Q: The target is a helix-turn-helix transcriptional regulator from Pseudonocardiaceae, with this sequence: MADGGERPAQVEQETEHPHDTEDLVRLVSLIRSEQGWTQAKLAEAAGVPEAEIARFEAAEIVPAKPMAMRLLEALGRVEPGLF

The starting minibinder has this sequence: SDYLVDYIARELIKRGLSPEGARKIARIVARRIRGGDRLSRKEFRELMRELIDALKSEKRRRGISPEEFRDIVLFIIRVFLKLDPIFIRILRNN

A model of the two together, with the target as the first chain:
């Protein structure tokens, strides 16, 4: 991590665009379902509670950036250069 | 010429999409990017439905493996995130 992973508490929080979150929800769900993974398997791979995966895929929560990055890393494990 | 569509289509072809399918999907992705916040909720939902339908159709038609399909969709997510100001720094780390 090049610059030490600053905490966002001092950064002005930008309002996320609703479309960007829905992009992530729909595409993550697509990848998970096409791989045959359960929500439990994705939760285990990403290190997040299964209830949060369920709420995320139901569009009941907006994932914080750390959760979103964990989901993408879990889904892209066989391609470590994605990020 | 439409450089953005050309770039996305080439990357999708590398990942296993047909030239025709790749250009169709690349145009949808470009429309989502160019519309940004100006898209209505209805327009956005229609674009995402078109994108997912086109991706599934290409997967079936081309016999794309689950791993190849994941890589295609992850590329599209990276394109969306790279243009999101909040995530650009994360993608550029190192």

A: All structures and binding effects here are computed estimates, untested by experiment.

Q: Would the replacement R70Y likely compromise the binder's hold on the target?

A: Yes, likely compromising it severely. In the starting design, Arg70 on binder helix 4 lies against target Ile31, Gln35 and Leu75. With tyrosine, the binder cannot be placed reliably, perhaps because a rigid ring fits poorly where a flexible, polar side chain sat. The starting design remains our template.

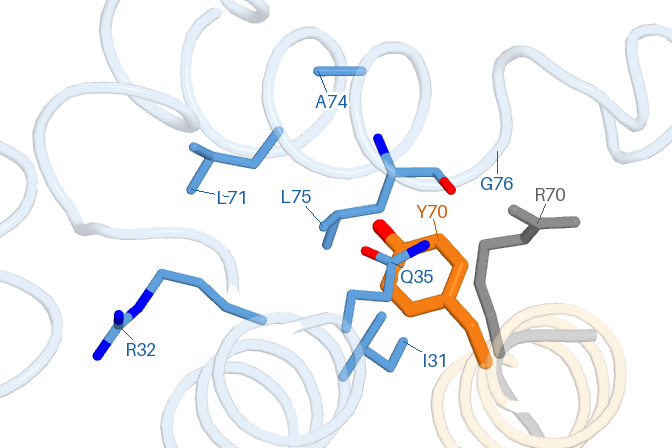
R70Y is overlaid on the template's pose near target Ile31, Gln35 and Leu75, with the old side chain gray, the new one orange and target residues blue. Throughout, dashed lines are the polar contacts of just the one model drawn; the text counts only contacts that most of the models share.

Q: If we make R49D, do we lose predicted affinity?

A: No, we are predicted to gain a great deal. Arg49 on binder helix 3 has no lasting contact, whereas aspartate forms a salt bridge with target Arg26. Swapping a like charge for an opposite one plausibly explains the gain, though the binder also shifts: its Ile90 reaches target Asp20, while its Phe44 and Met48 give up contacts. This candidate becomes the template.

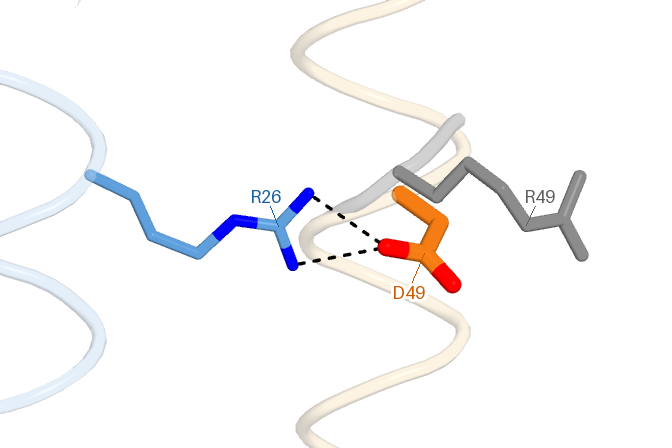
R49D is shown beside target Arg26.

Q: True or false: D49I+L51V would boost the binder's affinity for the target.

A: False; predicted affinity drops sharply. No dependable bound arrangement emerges for this pair of helix 3 replacements. Isoleucine cannot keep the salt bridge to target Arg26, which is a likely cost. Binder Leu51 has no regular target contact, but shortening it could also matter.

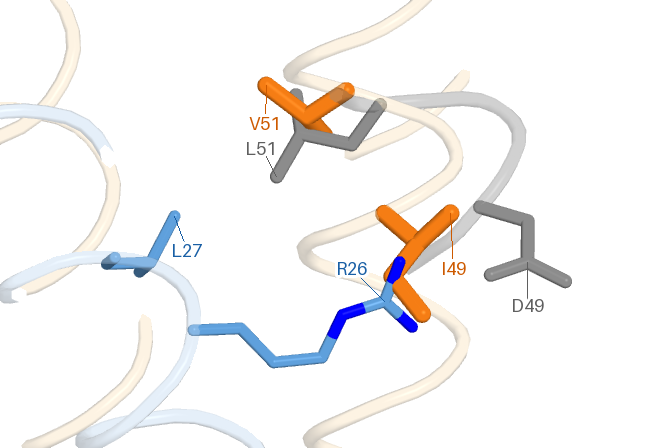
D49I+L51V is superimposed on the template's pose near target Arg26 and Leu27.

Q: Is R70N expected to increase the binder's affinity?

A: No; a decrease is expected. Binder Arg70 touches target Ile31, Gln35 and Leu75 and hydrogen-bonds to the backbone of that leucine. Asparagine keeps the Ile31 and Gln35 contacts but loses Leu75, and the binder moves. It is still polar, but seems too short to span the same patch.

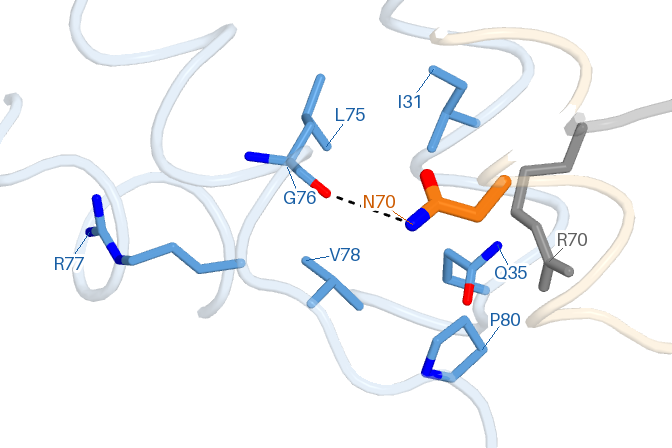
R70N appears with target Ile31, Gln35 and Leu75.

Q: Would V73M likely weaken the binder's hold?

A: Yes, probably by a lot. Val73 on binder helix 4 nestles against target Leu27 and Ile31, and the methionine candidate has no trustworthy docked position. Both side chains are hydrophobic, so the trouble may be too little room for a longer one.

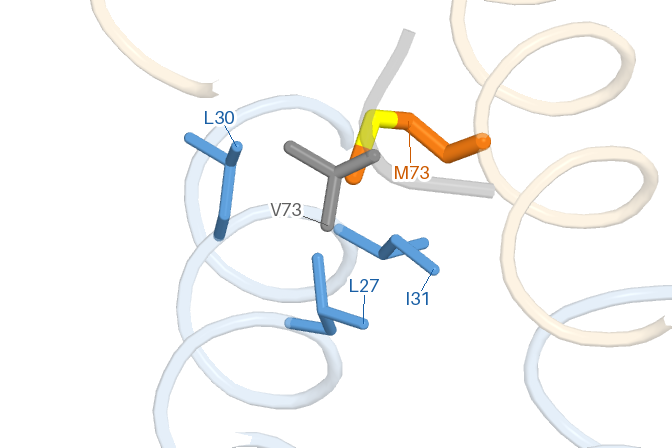
V73M is drawn among target Leu27, Leu30 and Ile31.

Q: If we make M48Q+I52V, do we lose affinity?

A: Yes, computed affinity falls steeply. On binder helix 3, Met48 meets target Asp23 and Leu27, and Ile52 meets target Arg26 and Leu30. The candidate's placement is too uncertain to read new contacts. Making one side chain polar and the other smaller may erode the hydrophobic face, but their effects cannot be separated.

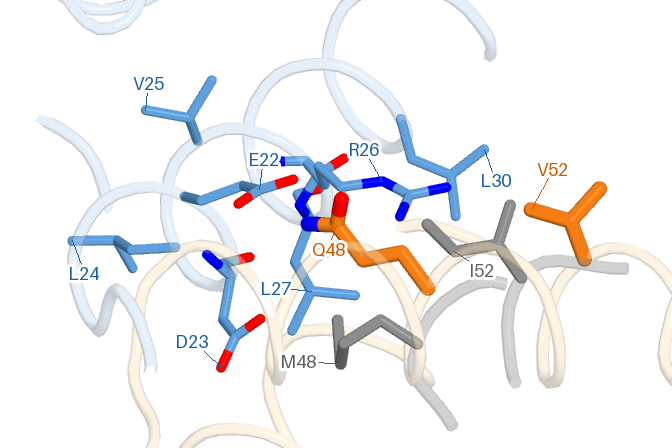
M48Q+I52V is laid over the template's pose beside target Asp23, Arg26, Leu27 and Leu30.

Q: True or false: R78Y would boost affinity.

A: True, modelled affinity goes up. Arg78 on binder helix 4 makes no consistent contact, while tyrosine rests against target Leu72 and Leu82. An aromatic ring probably suits these leucines better than a charged group does, extending the hydrophobic interface. R78Y joins R49D in the template.

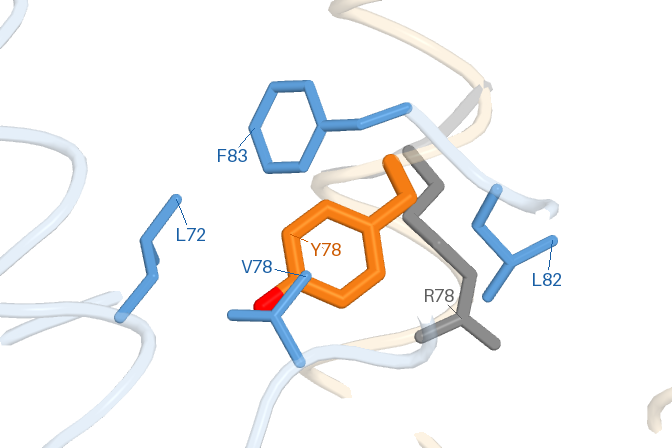
R78Y is shown with target Leu72, Val78, Leu82 and Phe83.

Q: Is R32M+I90F expected to increase affinity?

A: No; it is expected to lower it. On binder helix 2, Met32 loses the salt bridge that arginine makes with target Asp23. On helix 5, Phe90 keeps isoleucine's contact with target Asp20 and adds Thr21 and Val62. Binder Phe44 now touches target Asp23, but binder Asp84 also comes close to that like charge. The electrostatic costs may outweigh the added packing.

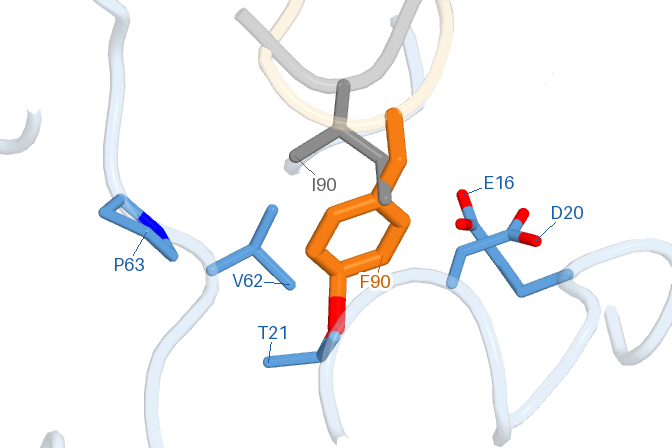
I90F is pictured near target Asp20, Thr21 and Val62.

Q: Would R32M alone likely compromise the hold?

A: Yes, and the predicted loss is large. The bridge to target Asp23 again disappears, and methionine finds no steady partner. Binder Phe44 gains contact with that aspartate, but binder Leu91 and Asn94 leave target Lys65 and Ala64. This points to the value of the positive charge, and suggests that I90F softens the damage in the paired candidate.

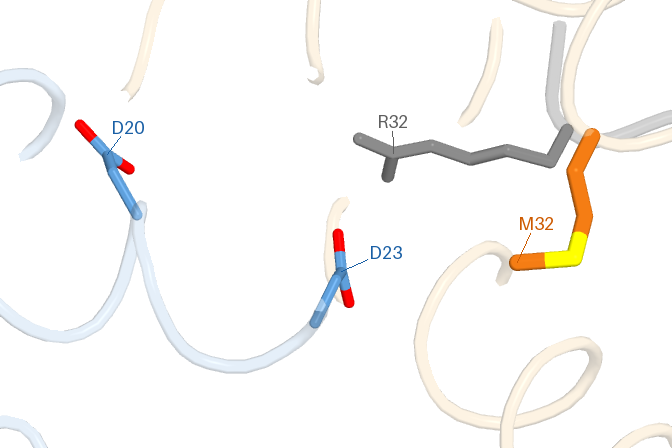
R32M is shown alongside target Asp20 and Asp23.

Q: If we make I52L, do we lose affinity?

A: Yes, predicted affinity falls a long way. Binder Ile52 lies across target Arg26, Leu27 and Leu30, whereas leucine retains only Arg26. The two side chains are the same size but branch at different carbons, so shape appears to decide whether this position reaches the target's leucines.

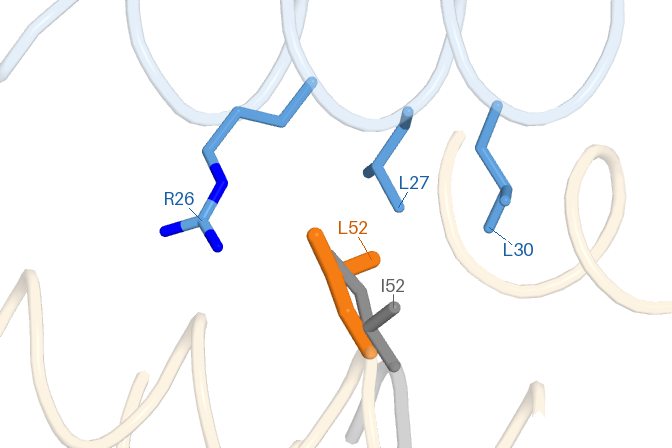
I52L appears beside target Arg26, Leu27 and Leu30.

Q: True or false: R15Y+N94L would strengthen binding.

A: False; binding is predicted to be much weaker. Arg15 on binder helix 1 has no persistent target contact, and the binder's terminal Asn94 touches target Ala64. The candidate yields no reliable complex, and these sparse contacts do not explain so large a loss or show which replacement causes it.

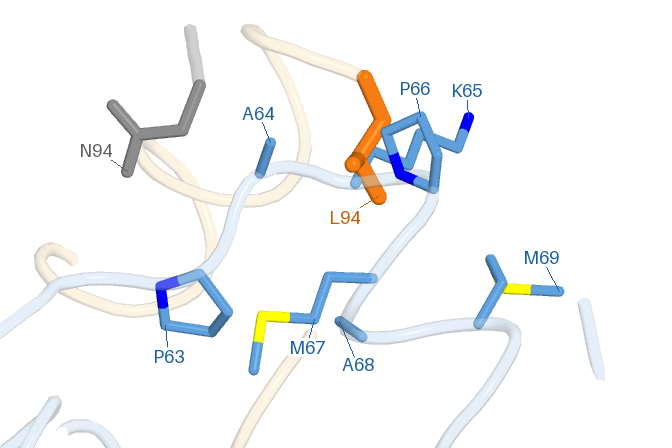
N94L is overlaid on the template's pose near target Pro63, Ala64 and Lys65.

Q: Is V73F expected to raise affinity?

A: No; a large decrease is expected. Binder Val73 fits against target Leu27 and Ile31, but with phenylalanine the binding arrangement becomes uncertain. Together with the methionine result, this suggests a tight space that favors a compact side chain.

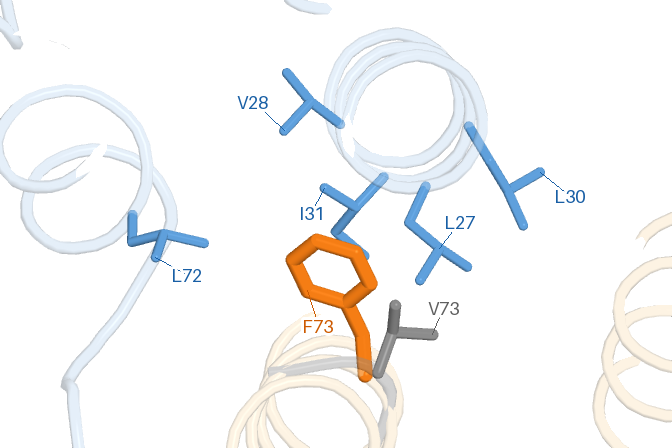
V73F is drawn with target Leu27, Leu30, Ile31 and Leu72.

Q: Would R70L likely loosen the binder's grip?

A: Yes, a severe loosening is predicted. Binder Arg70 runs along target Ile31, Gln35 and Leu75, and leucine leaves the binder without a well-defined position. Leucine and tyrosine both cost their templates more than asparagine does, so this site may prefer a polar side chain without a bulky ring, ideally a long one.

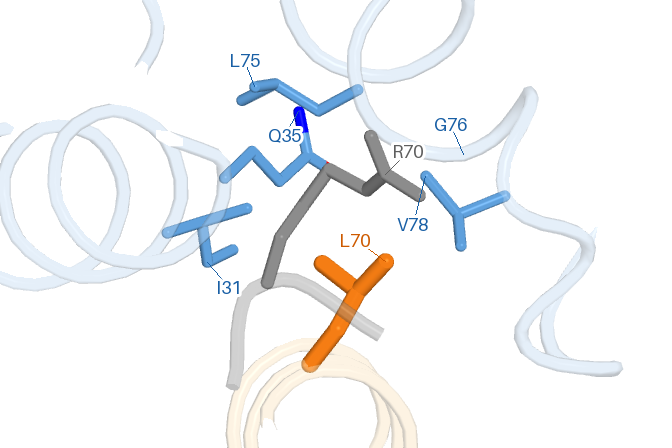
R70L is shown near target Ile31, Gln35 and Leu75.

Q: If we make M48Y, does affinity suffer?

A: Yes, modelled affinity falls heavily. Binder Met48 sits against target Asp23, Arg26 and Leu27, while the tyrosine candidate cannot be docked with any certainty. Methionine can bend to follow a surface, and a stiff ring with a polar tip may be unable to do the same here.

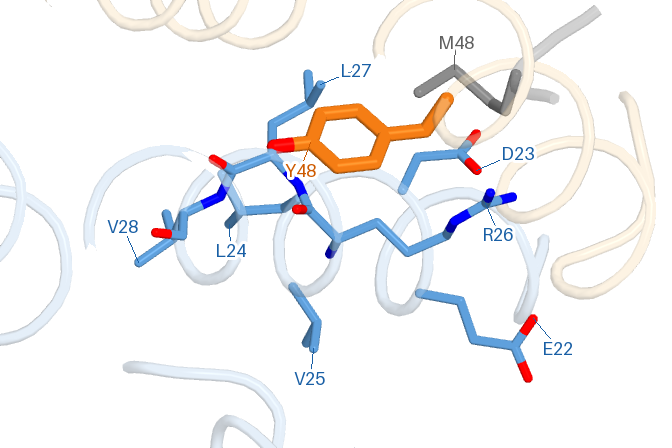
M48Y is superimposed on the template's pose by target Asp23, Arg26 and Leu27.

Q: True or false: R41H+K82L would boost affinity.

A: False; computed affinity goes down. On binder helix 3, His41 still touches target His19 but lacks arginine's hydrogen bond to it. On helix 4, binder Lys82 only grazes target Leu82, and its replacement makes no stable contact. A new salt bridge between binder Arg45 and target Glu22 apparently does not compensate. The lost hydrogen bond is a plausible cause, though neither replacement is seen alone.

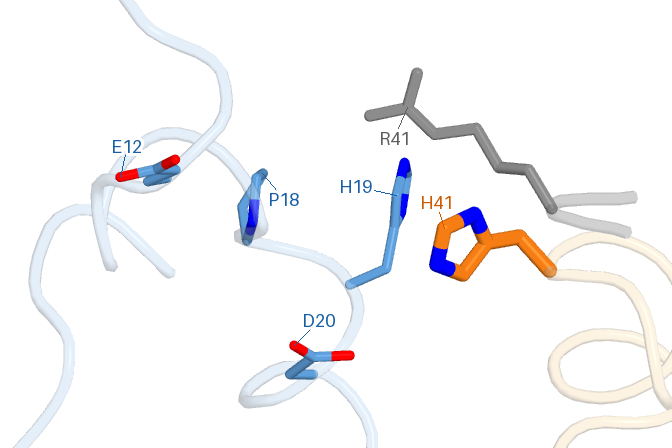
R41H is pictured with target Pro18, His19 and Asp20.

Q: Is P66L+Y78M expected to increase affinity?

A: No; a decline is expected. On binder helix 4, Pro66 has a backbone hydrogen bond to target Gln35, which leucine trades for packing against Glu34 and Gln35. Binder Met78 keeps target Leu82 and adds Val78 and Phe83, but loses tyrosine's contact with Leu72. Other contacts come and go across the interface, so no single cause stands out.

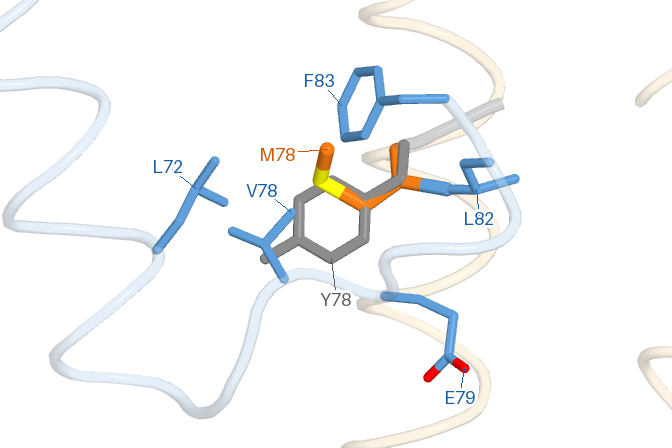
Y78M appears among target Leu72, Val78, Leu82 and Phe83.

Q: Would F44R+I90F likely compromise the hold?

A: Unlikely; the hold is predicted to tighten. Phe44 on binder helix 3 has no steady contact in the template, and arginine just brushes target Asp23. Binder Ile90 touches target Asp20, whereas phenylalanine settles against Thr21, Val62, Pro63 and Ala68. Binder Asn94 also exchanges its contact with target Ala64 for a hydrogen bond between its backbone and that of Lys65. The ring's broader packing plausibly helps, as the R32M comparison suggests, but Arg44 may contribute too. Both replacements enter the template.

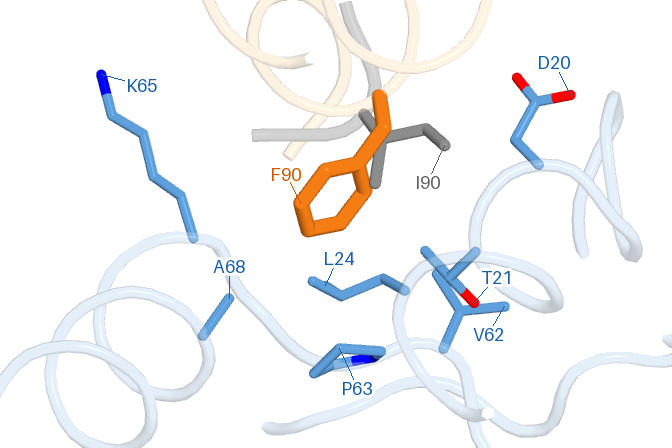
I90F is shown with the old binder laid onto the new pose, near target Thr21, Val62, Pro63 and Ala68.

Q: Which candidate ranks highest overall?

A: The one carrying F44R+R49D+R78Y+I90F, which is predicted to bind far better than the starting design and has a confidently modelled interface. Its sequence is: SDYLVDYIARELIKRGLSPEGARKIARIVARRIRGGDRLSRKERRELMDELIDALKSEKRRRGISPEEFRDIVLFIIYVFLKLDPIFIRFLRNN

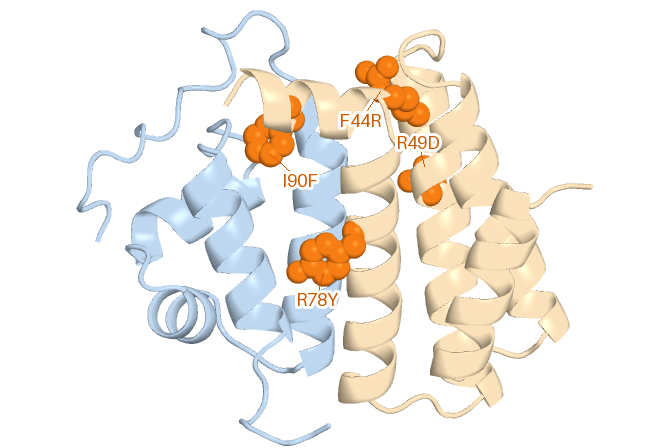
The whole complex shows the target in pale blue and the binder in pale orange, with side chains that differ from the start as orange spheres.

Q: What does this target want from a binder?

A: The predictions favor a closely fitted hydrophobic center, in which binder Met48, Ile52, Phe69, Val73, Leu74, Ile77 and Phe80 cover target Leu27, Leu30, Ile31, Leu72 and Leu75. Among the side chains compared, that means flexible methionine at 48, isoleucine at 52 and compact valine at 73.

Around that center, they favor complementary charges: binder Arg32 with target Asp23, binder Asp49 with target Arg26, and binder Arg41 with target Glu22, along with a hydrogen bond to His19. Binder Lys59 and Arg89 also form modelled salt bridges, to target Glu34 and Asp20, though neither position is varied. Binder position 70 does best with long, polar arginine.

Aromatic rings are favored at particular places. Tyrosine at binder 78 helps when introduced near target Leu72 and Leu82, although those contacts are not established in the final complex. Phenylalanine at binder 90, accompanied by Arg44, reaches the patch around target Val62. The predictions argue against adding bulk at binder 48 or 73, changing the branching at 52, shortening Arg70 or making it hydrophobic, and removing the charge at 32 or 49.